# Substitutions in a nanobody against a molybdenum cofactor biosynthesis protein

The target is a molybdenum cofactor biosynthesis protein from unclassified Chloroflexota, possibly just one domain of it.

Target sequence: MINLTASILTISDRSYAGTRPDSAGPKIIELLKTKNIAIINYAIVPDEIDLITKKLSEWINEGSSRIIFTTGGTGFAPRDNTPEATKLVIEKETPGISEYIRKKSAEITPHAILSRGISGISKTTLIINLPGSPKAACESIEFIINVLPHAVELIMEDSNSEKNH

Starting nanobody, numbered sequentially along its chain: QVQLQESGGGLVQAGGSLRLSCAASRSNSRIIYWNWYRQPPGMQRELVATIFSDDSKFYADSVKGRFTISRDRARNTVYLQMNSLKPEDTGVYYCNALVFPYRTGEAKHYWGQGTQVTVSS

The predicted pose of the binder on its target:
């Protein structure tokens, strides 16, 4: 079994300011630990594109996380810019992951179609935007958890093929 | 800044019990979870048990039913009660925690120095 590693980035003005504790990040971490996924990094940043991209780039360049989950900033509010920040750091879009999350979430609530979350690859890291609510974020992970080991294998195999040339 | 200190290791015969403790030096940090890891001789470090801030718990399959993780919030201490010990439980046991040390927006892993557990057959 491949030992997956993940980092969690919460995007929330209120959680960063300390006026509302982050509940989504810890619930995601708890879920991932029960799936034997190692937690590398956890941080909270405000809803500002430059701070989001900076943190994502730091973790991508660090190279210790096979997966980065973001939570928050995927709705229609003026400061919801997580997908836009994510687009600035990804090199390959992986739209099937985000489409599947939305499709499965819509079976639970029609409000799921209002999510603007995306996913993509940068270097050897897969970035996946999750909803901001703890329940929806954990459900989203459950929908896709079974394909994540294979996705990481493919990303790492491509990297290894480049080295072998 | 958080410092972790393990205690309670030692030599014990198979079938015996030990209780490990891990005390944290500061309580004004937000702890996301505590872990116990172990490193058997010549092998990689492996996760044994986790306790989260809401007291939910996770155990490796090899220790379920024999080990219990718990904590004392007032003493800022986590425990590992190890019953029905086997020779394969021998190793260095490490306390680990994921913590927001200064409300800086980024959590860090903190590790203790480890405590030796030796289970004789």
């Amino acid at each position: 079994m491949i030992n997956l590693t993940a980092s969690i980035l919460t995007i929330s003005d209120r959680s960063y300011a300390g006026t509302r504790p982050d509940s989504a990040g810890p619930k995601i971490i708890e879920l991932l630990k029960t799936k034997n996924i190692a937690i590398i990094n956890y941080a909270i940043v405000p809803d500002e594109i430059d701070l989001i991209t900076k943190k994502l780039s730091e973790w991508i360049n660090e190279g210790s996380s096979r997966i980065i989950f973001t939570t928050g900033g995927t709705g229609f509010a003026p400061r919801d810019n997580t997908p836009e920040a994510t687009k600035l750091v990804i090199e390959k879009e992986t739209p099937g992951i985000s489409e599947y999350i939305r499709k499965k979430s819509a079976e639970i609530t029609p409000h799921a179609i209002l999510s603007r979350g995306i996913s993509g690859i940068s270097k050897t890291t897969l970035i996946i935007n999750l909803p901001g609510s703890p329940k929806a974020a954990c459900e989203s992970i459950e929908f896709i958890i079974n394909v994540l080991p294979h996705a990481v294998e493919l990303i790492m195999e491509d990297s290894n093929s480049e080295k072998n040339h | 800044q958080v410092q972790l200190q393990e205690s309670g290791g030692g030599l014990v015969q198979a079938g015996g019990s030990l209780r490990l403790s891990c005390a944290a030096s500061r309580s004004n940090s937000r702890i996301i979870y505590w872990n116990w890891y172990r490193q058997p001789p010549g092998m990689q470090r492996e996760l044994v048990a986790t306790i989260f801030s809401d007291d939910s718990k996770f155990y490796a399959d090899s220790v379920k039913g024999r080990f219990t993780i718990s904590r004392d919030r007032a003493r800022n201490t986590v425990y590992l009660q190890m019953n029905s010990l086997k020779p394969e439980d021998t190793g260095v046991y490490y306390c680990n925690a994921l913590v927001f040390p200064y409300r800086t927006g980024e959590a860090k892993h903190y590790w203790g120095q480890g405590t030796q557990v030796t289970v004789s057959s």

Every structure and every effect on binding described here is a computed prediction, and none has been measured.

## D54→S

Would D54→S be expected to hurt how the nanobody sticks to the target? No, it is actually predicted to help. In CDR2, the binder's D54 forms a salt bridge with target K27, but it also sits near another negative charge, target E30. Serine gives up the salt bridge and hydrogen bonds to E30 instead. Trading repulsion for a hydrogen bond appears to be worth more than the lost ion pair. This design becomes the baseline.

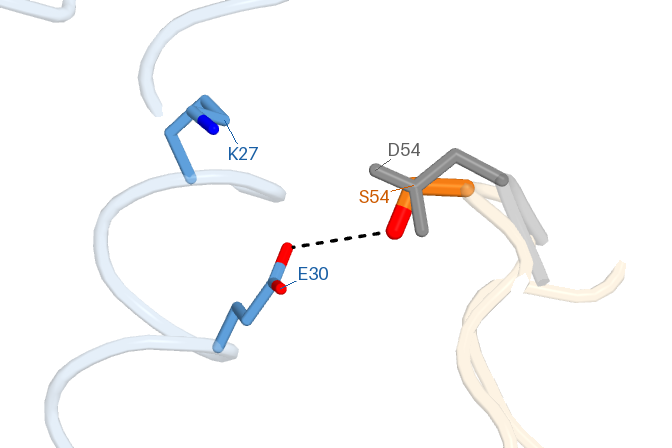
D54→S beside target K27 and E30, with the old side chain in gray, the new one in orange and target residues in blue. Only one of the repeated predictions is pictured each time, with dashes for its possible hydrogen bonds; a bond that most other predictions lack is treated as absent in the text.

## Y33→V/F100→I

Does Y33→V/F100→I help or harm binding? It harms the prediction badly. The binder's Y33, in CDR1, lies against I29 and K33 on a target helix, while its F100, in CDR3, covers Y42, A43 and I44 on a target strand. With both rings replaced by smaller, β-branched side chains, the nanobody has no reliable placement. Lost nonpolar coverage is a plausible cause, but we cannot say which substitution matters more. Neither is kept.

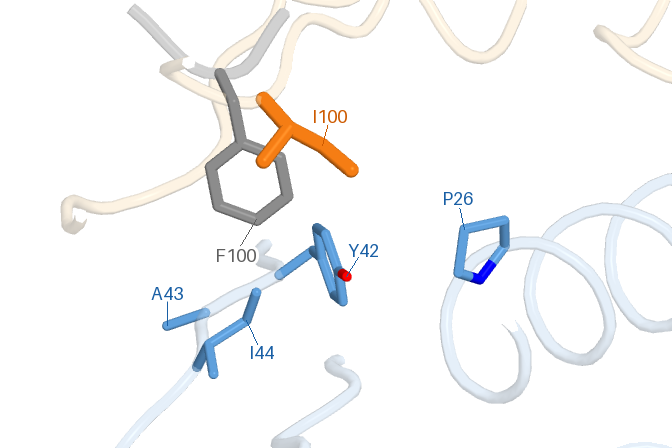
F100→I with target P26, Y42, A43 and I44.

## Y33→K/F100→Y

Is the Y33→K/F100→Y variant a stronger predicted binder than the baseline? No, it is far weaker, and its position on the target is uncertain. Lysine at binder position 33 would bring a positive charge toward the target's own K33 and remove the ring from I29. Tyrosine at 100 keeps a ring but adds a hydroxyl near a largely nonpolar patch. Either could be responsible, and the baseline stands.

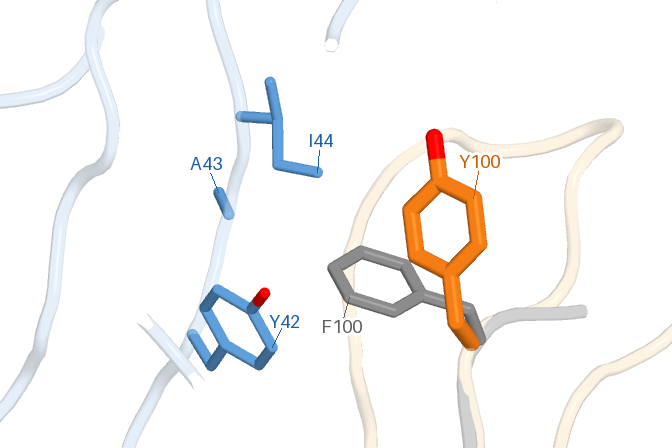
F100→Y laid onto the baseline's pose, with target Y42, A43 and I44.

## H109→Y

Would H109→Y set modelled binding back? No, it should improve it. This CDR3 residue hydrogen bonds to the backbone of I39, in a target loop, whether it is histidine or tyrosine. Other contacts shift: binder I32 now rests against target P26 and I29, and binder E106 gains a hydrogen bond to target W59. Meanwhile, binder N35 and T50 lose their contacts with target K33.

The larger ring may keep the hydrogen bond while letting the nanobody settle more snugly against the helix. Y109 joins S54 in the baseline.

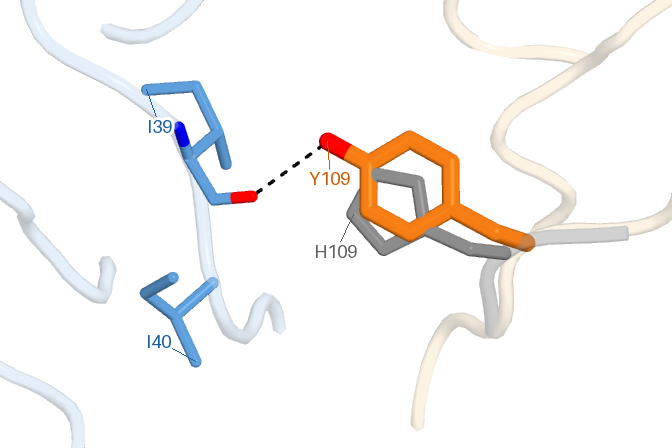
H109→Y beside target I39 and I40.

## S53→K

Plainly put, is S53→K good or bad for binding? It is predicted to be very bad. The binder's S53, in CDR2, only grazes target P26, yet with lysine here no dependable complex emerges. So faint a contact does not explain so large an effect. A long, charged side chain may lack room, or may come too near target K27. Serine stays.

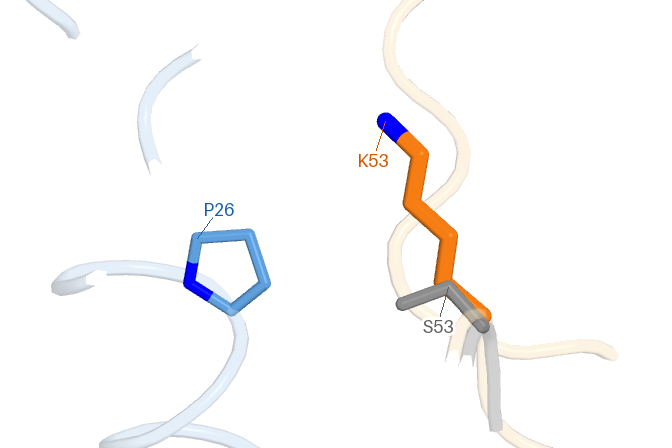
S53→K laid onto the baseline's pose, near target P26.

## F52→R/Y109→H

Does F52→R/Y109→H outdo the baseline in predicted binding? No, it falls far short, with no trustworthy binding arrangement. The binder's F52, in CDR2, lies against target E30 and K33, whose side chains offer hydrocarbon stems beneath their charged tips. Arginine might pair with E30, but it would also bring positive charge toward K33.

The other substitution restores a histidine that earlier designs accommodated, hydrogen bond to target I39 included. That directs suspicion at the arginine, although it is not tested alone. Both are dropped.

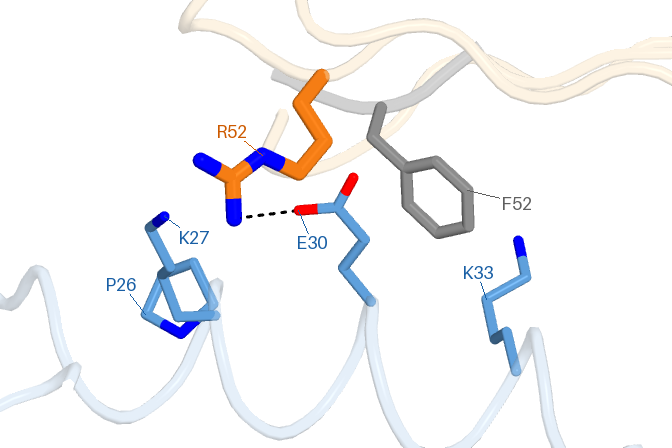
F52→R among target P26, K27, E30 and K33.

## F100→L/G105→K

Would F100→L/G105→K be expected to loosen the nanobody's hold? No, the prediction improves. Both positions are in CDR3. Binder G105 makes a backbone-to-backbone hydrogen bond with target I44, and lysine preserves it while adding a side chain that lies along target Y16 and I44. At position 100, leucine keeps the contact with target Y42 but gives up those with A43 and I44. Binder E106 also loses its contacts with target A43 and W59.

The lysine's long hydrocarbon stem may take over the covering of I44 while extending the interface to Y16. The substitutions arrive together, so the credit belongs to the pair, and both enter the baseline.

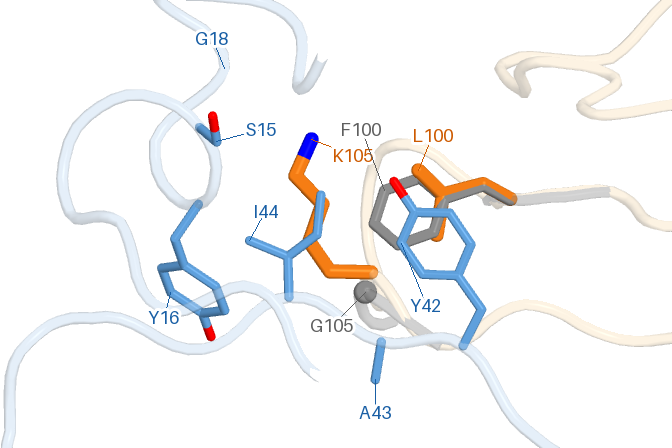
G105→K and F100→L with target S15, Y16, G18, Y42, A43 and I44.

## S56→I

Does S56→I work for or against binding? Against it, by a wide predicted margin. The binder's S56, in CDR2, hydrogen bonds to target E30. Isoleucine has no hydroxyl to offer and merely brushes the glutamate. Binder F52 picks up a contact with target I29, but that does not compensate. The likely lesson is that this carboxylate needs a polar partner more than a greasy neighbor. S56 is retained.

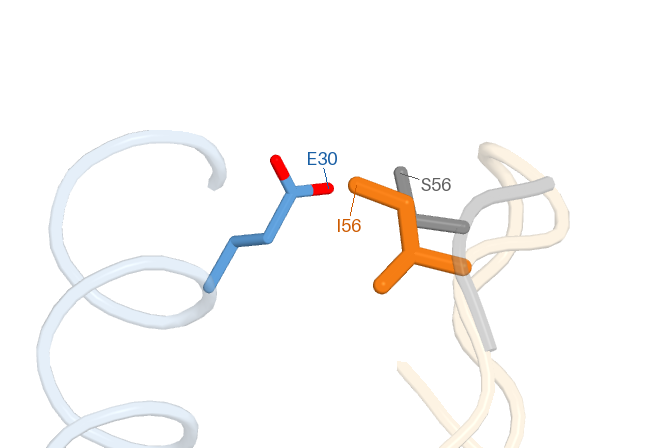
S56→I next to target E30.

## L100→D

Is the L100→D variant predicted to bind more tightly than the baseline? No, much more weakly, and it cannot be placed with any certainty. Binder L100 rests against the ring of target Y42. Aspartate would put a short, charged group there, probably costly to strip of water and poor at covering an aromatic surface. Since phenylalanine and leucine both support a modelled complex, the position seems to call for a nonpolar side chain. Leucine remains.

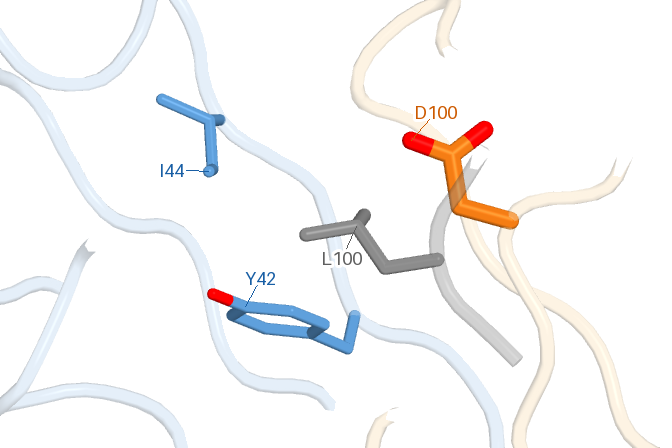
L100→D near target Y42 and I44.

## Y33→F

Would Y33→F hurt the modelled interaction? No, it likely has no real effect. Phenylalanine lies against target I29 and K33 just as the binder's tyrosine does, and binder T50 regains its contact with K33. The hydroxyl therefore looks dispensable, which suggests that the ring does the work. With no clear gain, the baseline keeps Y33.

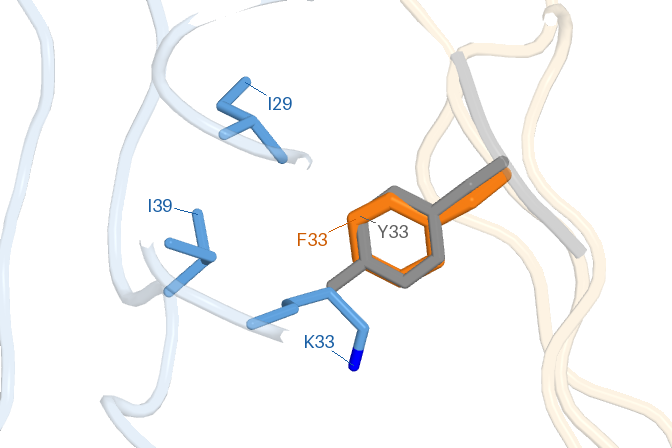
Y33→F with target I29, K33 and I39.

## Y33→H/L100→Y

Is Y33→H/L100→Y a help or a hindrance? It is a severe hindrance in the prediction, which no longer settles on a complex. Histidine offers target I29 and K33 a smaller, more polar ring than tyrosine does. At binder position 100, tyrosine brings more bulk and a hydroxyl toward target Y42. Both designs containing Y100 fare poorly, but both also alter binder position 33, so the causes remain entangled. The baseline is unchanged.

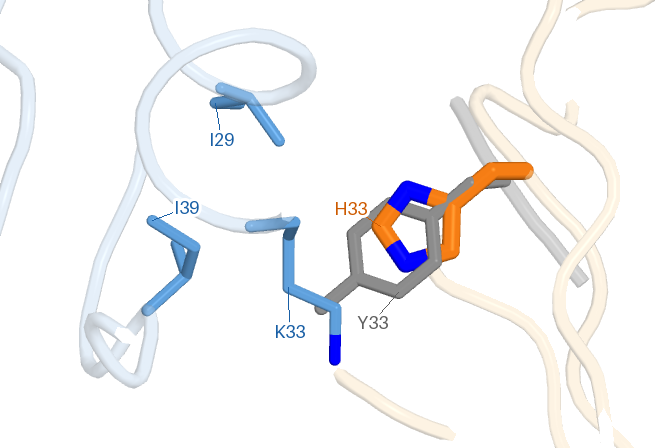
Y33→H laid onto the baseline's pose, with target I29, K33 and I39.

## Y33→D/A107→L

Should we expect Y33→D/A107→L to bind better than the baseline? No, it is predicted to be far worse, with no convincing fit to the target. Aspartate could in principle pair with target K33, but it takes the ring away from I29. The binder's A107, in CDR3, touches target Y42 and shares a backbone hydrogen bond with it. Leucine might crowd that close approach and push the backbones apart. Neither explanation is tested separately, and neither substitution is carried forward.

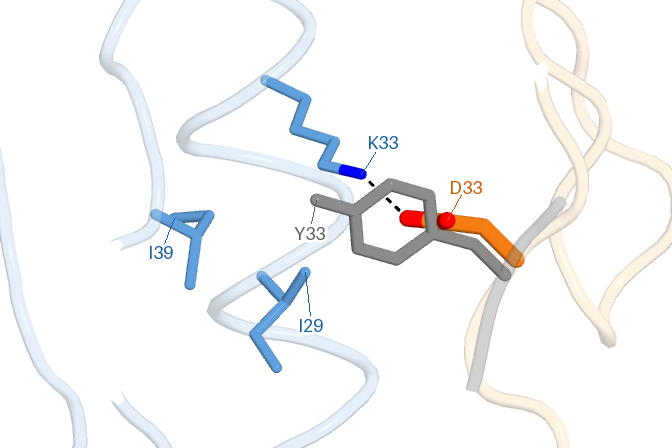
Y33→D with target I29, K33 and I39.

## F52→Y/L98→S

Would F52→Y/L98→S damage binding? Yes, it is predicted to hurt greatly, leaving the nanobody's placement in doubt. Tyrosine adds a hydroxyl to the binder ring that lies against target E30 and K33. In CDR3, binder L98 makes only glancing contact with target I29, I39 and Y42, but a small, polar serine could leave a gap among those nonpolar side chains. The contacts alone do not show which change is the problem. F52 and L98 stay.

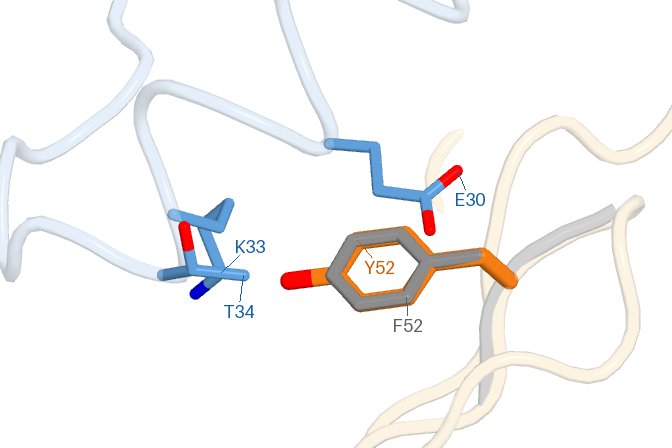
F52→Y laid onto the baseline's pose, with target E30, K33 and T34.

## L98→F

Does L98→F help or harm predicted binding? Neither, really. Where the binder's leucine only skims the surface, phenylalanine sits firmly against target I39, N41 and Y42. The site evidently has room for a larger nonpolar group, yet the fuller contact brings no clear advantage, and the contacts do not reveal why. The baseline keeps leucine.

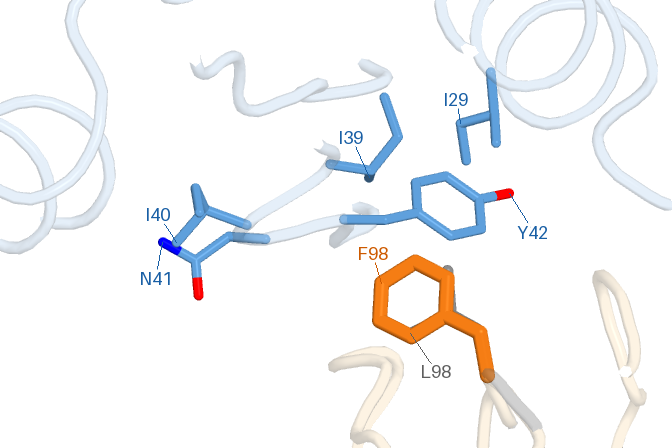
L98→F with target I29, I39, I40, N41 and Y42.

## W34→V

Is the W34→V variant a stronger binder than the baseline? No, it is predicted to be about equivalent. Although binder position 34 is in CDR1, neither tryptophan nor valine makes a lasting contact with the target, which probably explains the indifference. This does not establish whether the nanobody's own stability would tolerate losing so large a side chain. W34 is retained.

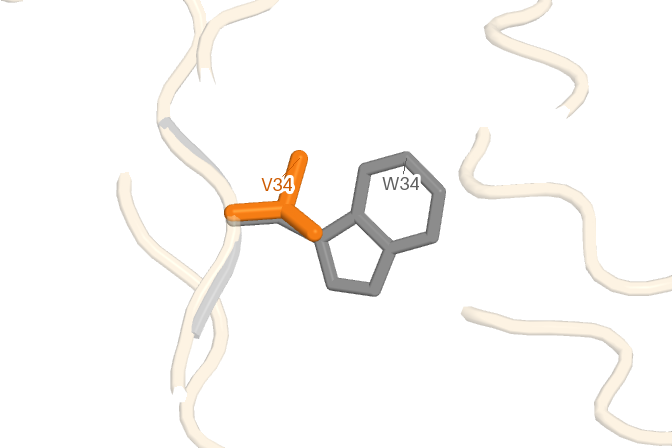
W34→V, with no target residue close enough to be drawn.

## The resulting nanobody

The best design overall carries D54→S/F100→L/G105→K/H109→Y. It is predicted to bind far better than the starting nanobody, and its interface is modelled with confidence.

Final sequence: QVQLQESGGGLVQAGGSLRLSCAASRSNSRIIYWNWYRQPPGMQRELVATIFSSDSKFYADSVKGRFTISRDRARNTVYLQMNSLKPEDTGVYYCNALVLPYRTKEAKYYWGQGTQVTVSS

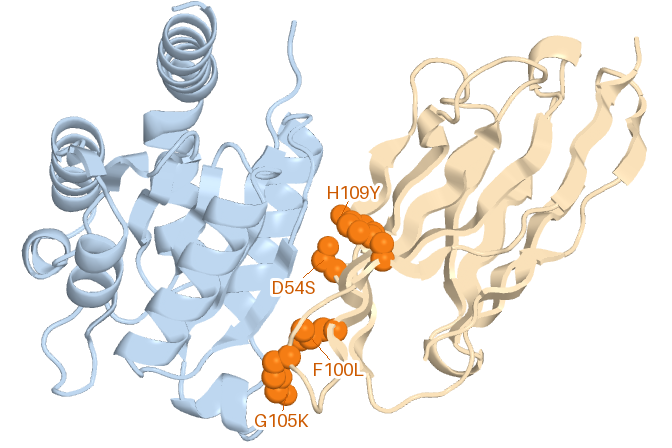
The whole final complex, with the target in pale blue, the binder in pale orange and the side chains that differ from the start as orange spheres.

## What the predictions favor for this target

Along the target's Y42–I44 strand, the predictions favor backbone pairing from CDR3, reinforced by nonpolar contact. Binder K105 bonds to the backbone of I44 and lays its side chain along Y16 and I44, while the small A107 bonds to the backbone of Y42. Position 100 suits a nonpolar residue against Y42, with leucine favored in combination with K105. Nearby, binder E106 forms a salt bridge with target K55, despite lying close to E58, and tyrosine is preferred to histidine at binder position 109, where it touches target I39 and hydrogen bonds to its backbone.

On the target helix, the favored arrangement has binder I32 against P26 and I29, tyrosine or phenylalanine at binder position 33 over I29 and K33, and binder F52 against E30 and K33. Target E30 is best served by small, neutral hydrogen-bond donors, here binder S54 and S56. Binder R30 adds a hydrogen bond to the backbone of target D22.

The clearest things to avoid in the binder are aspartate at 54 or 100, isoleucine at 56 and lysine at 53. Replacing Y33 with anything but phenylalanine, replacing F52, enlarging A107 or shrinking L98 also looks risky, though that evidence comes only from paired substitutions. Extra bulk at 98 and a smaller residue at 34 are tolerated, but neither offers a predicted gain.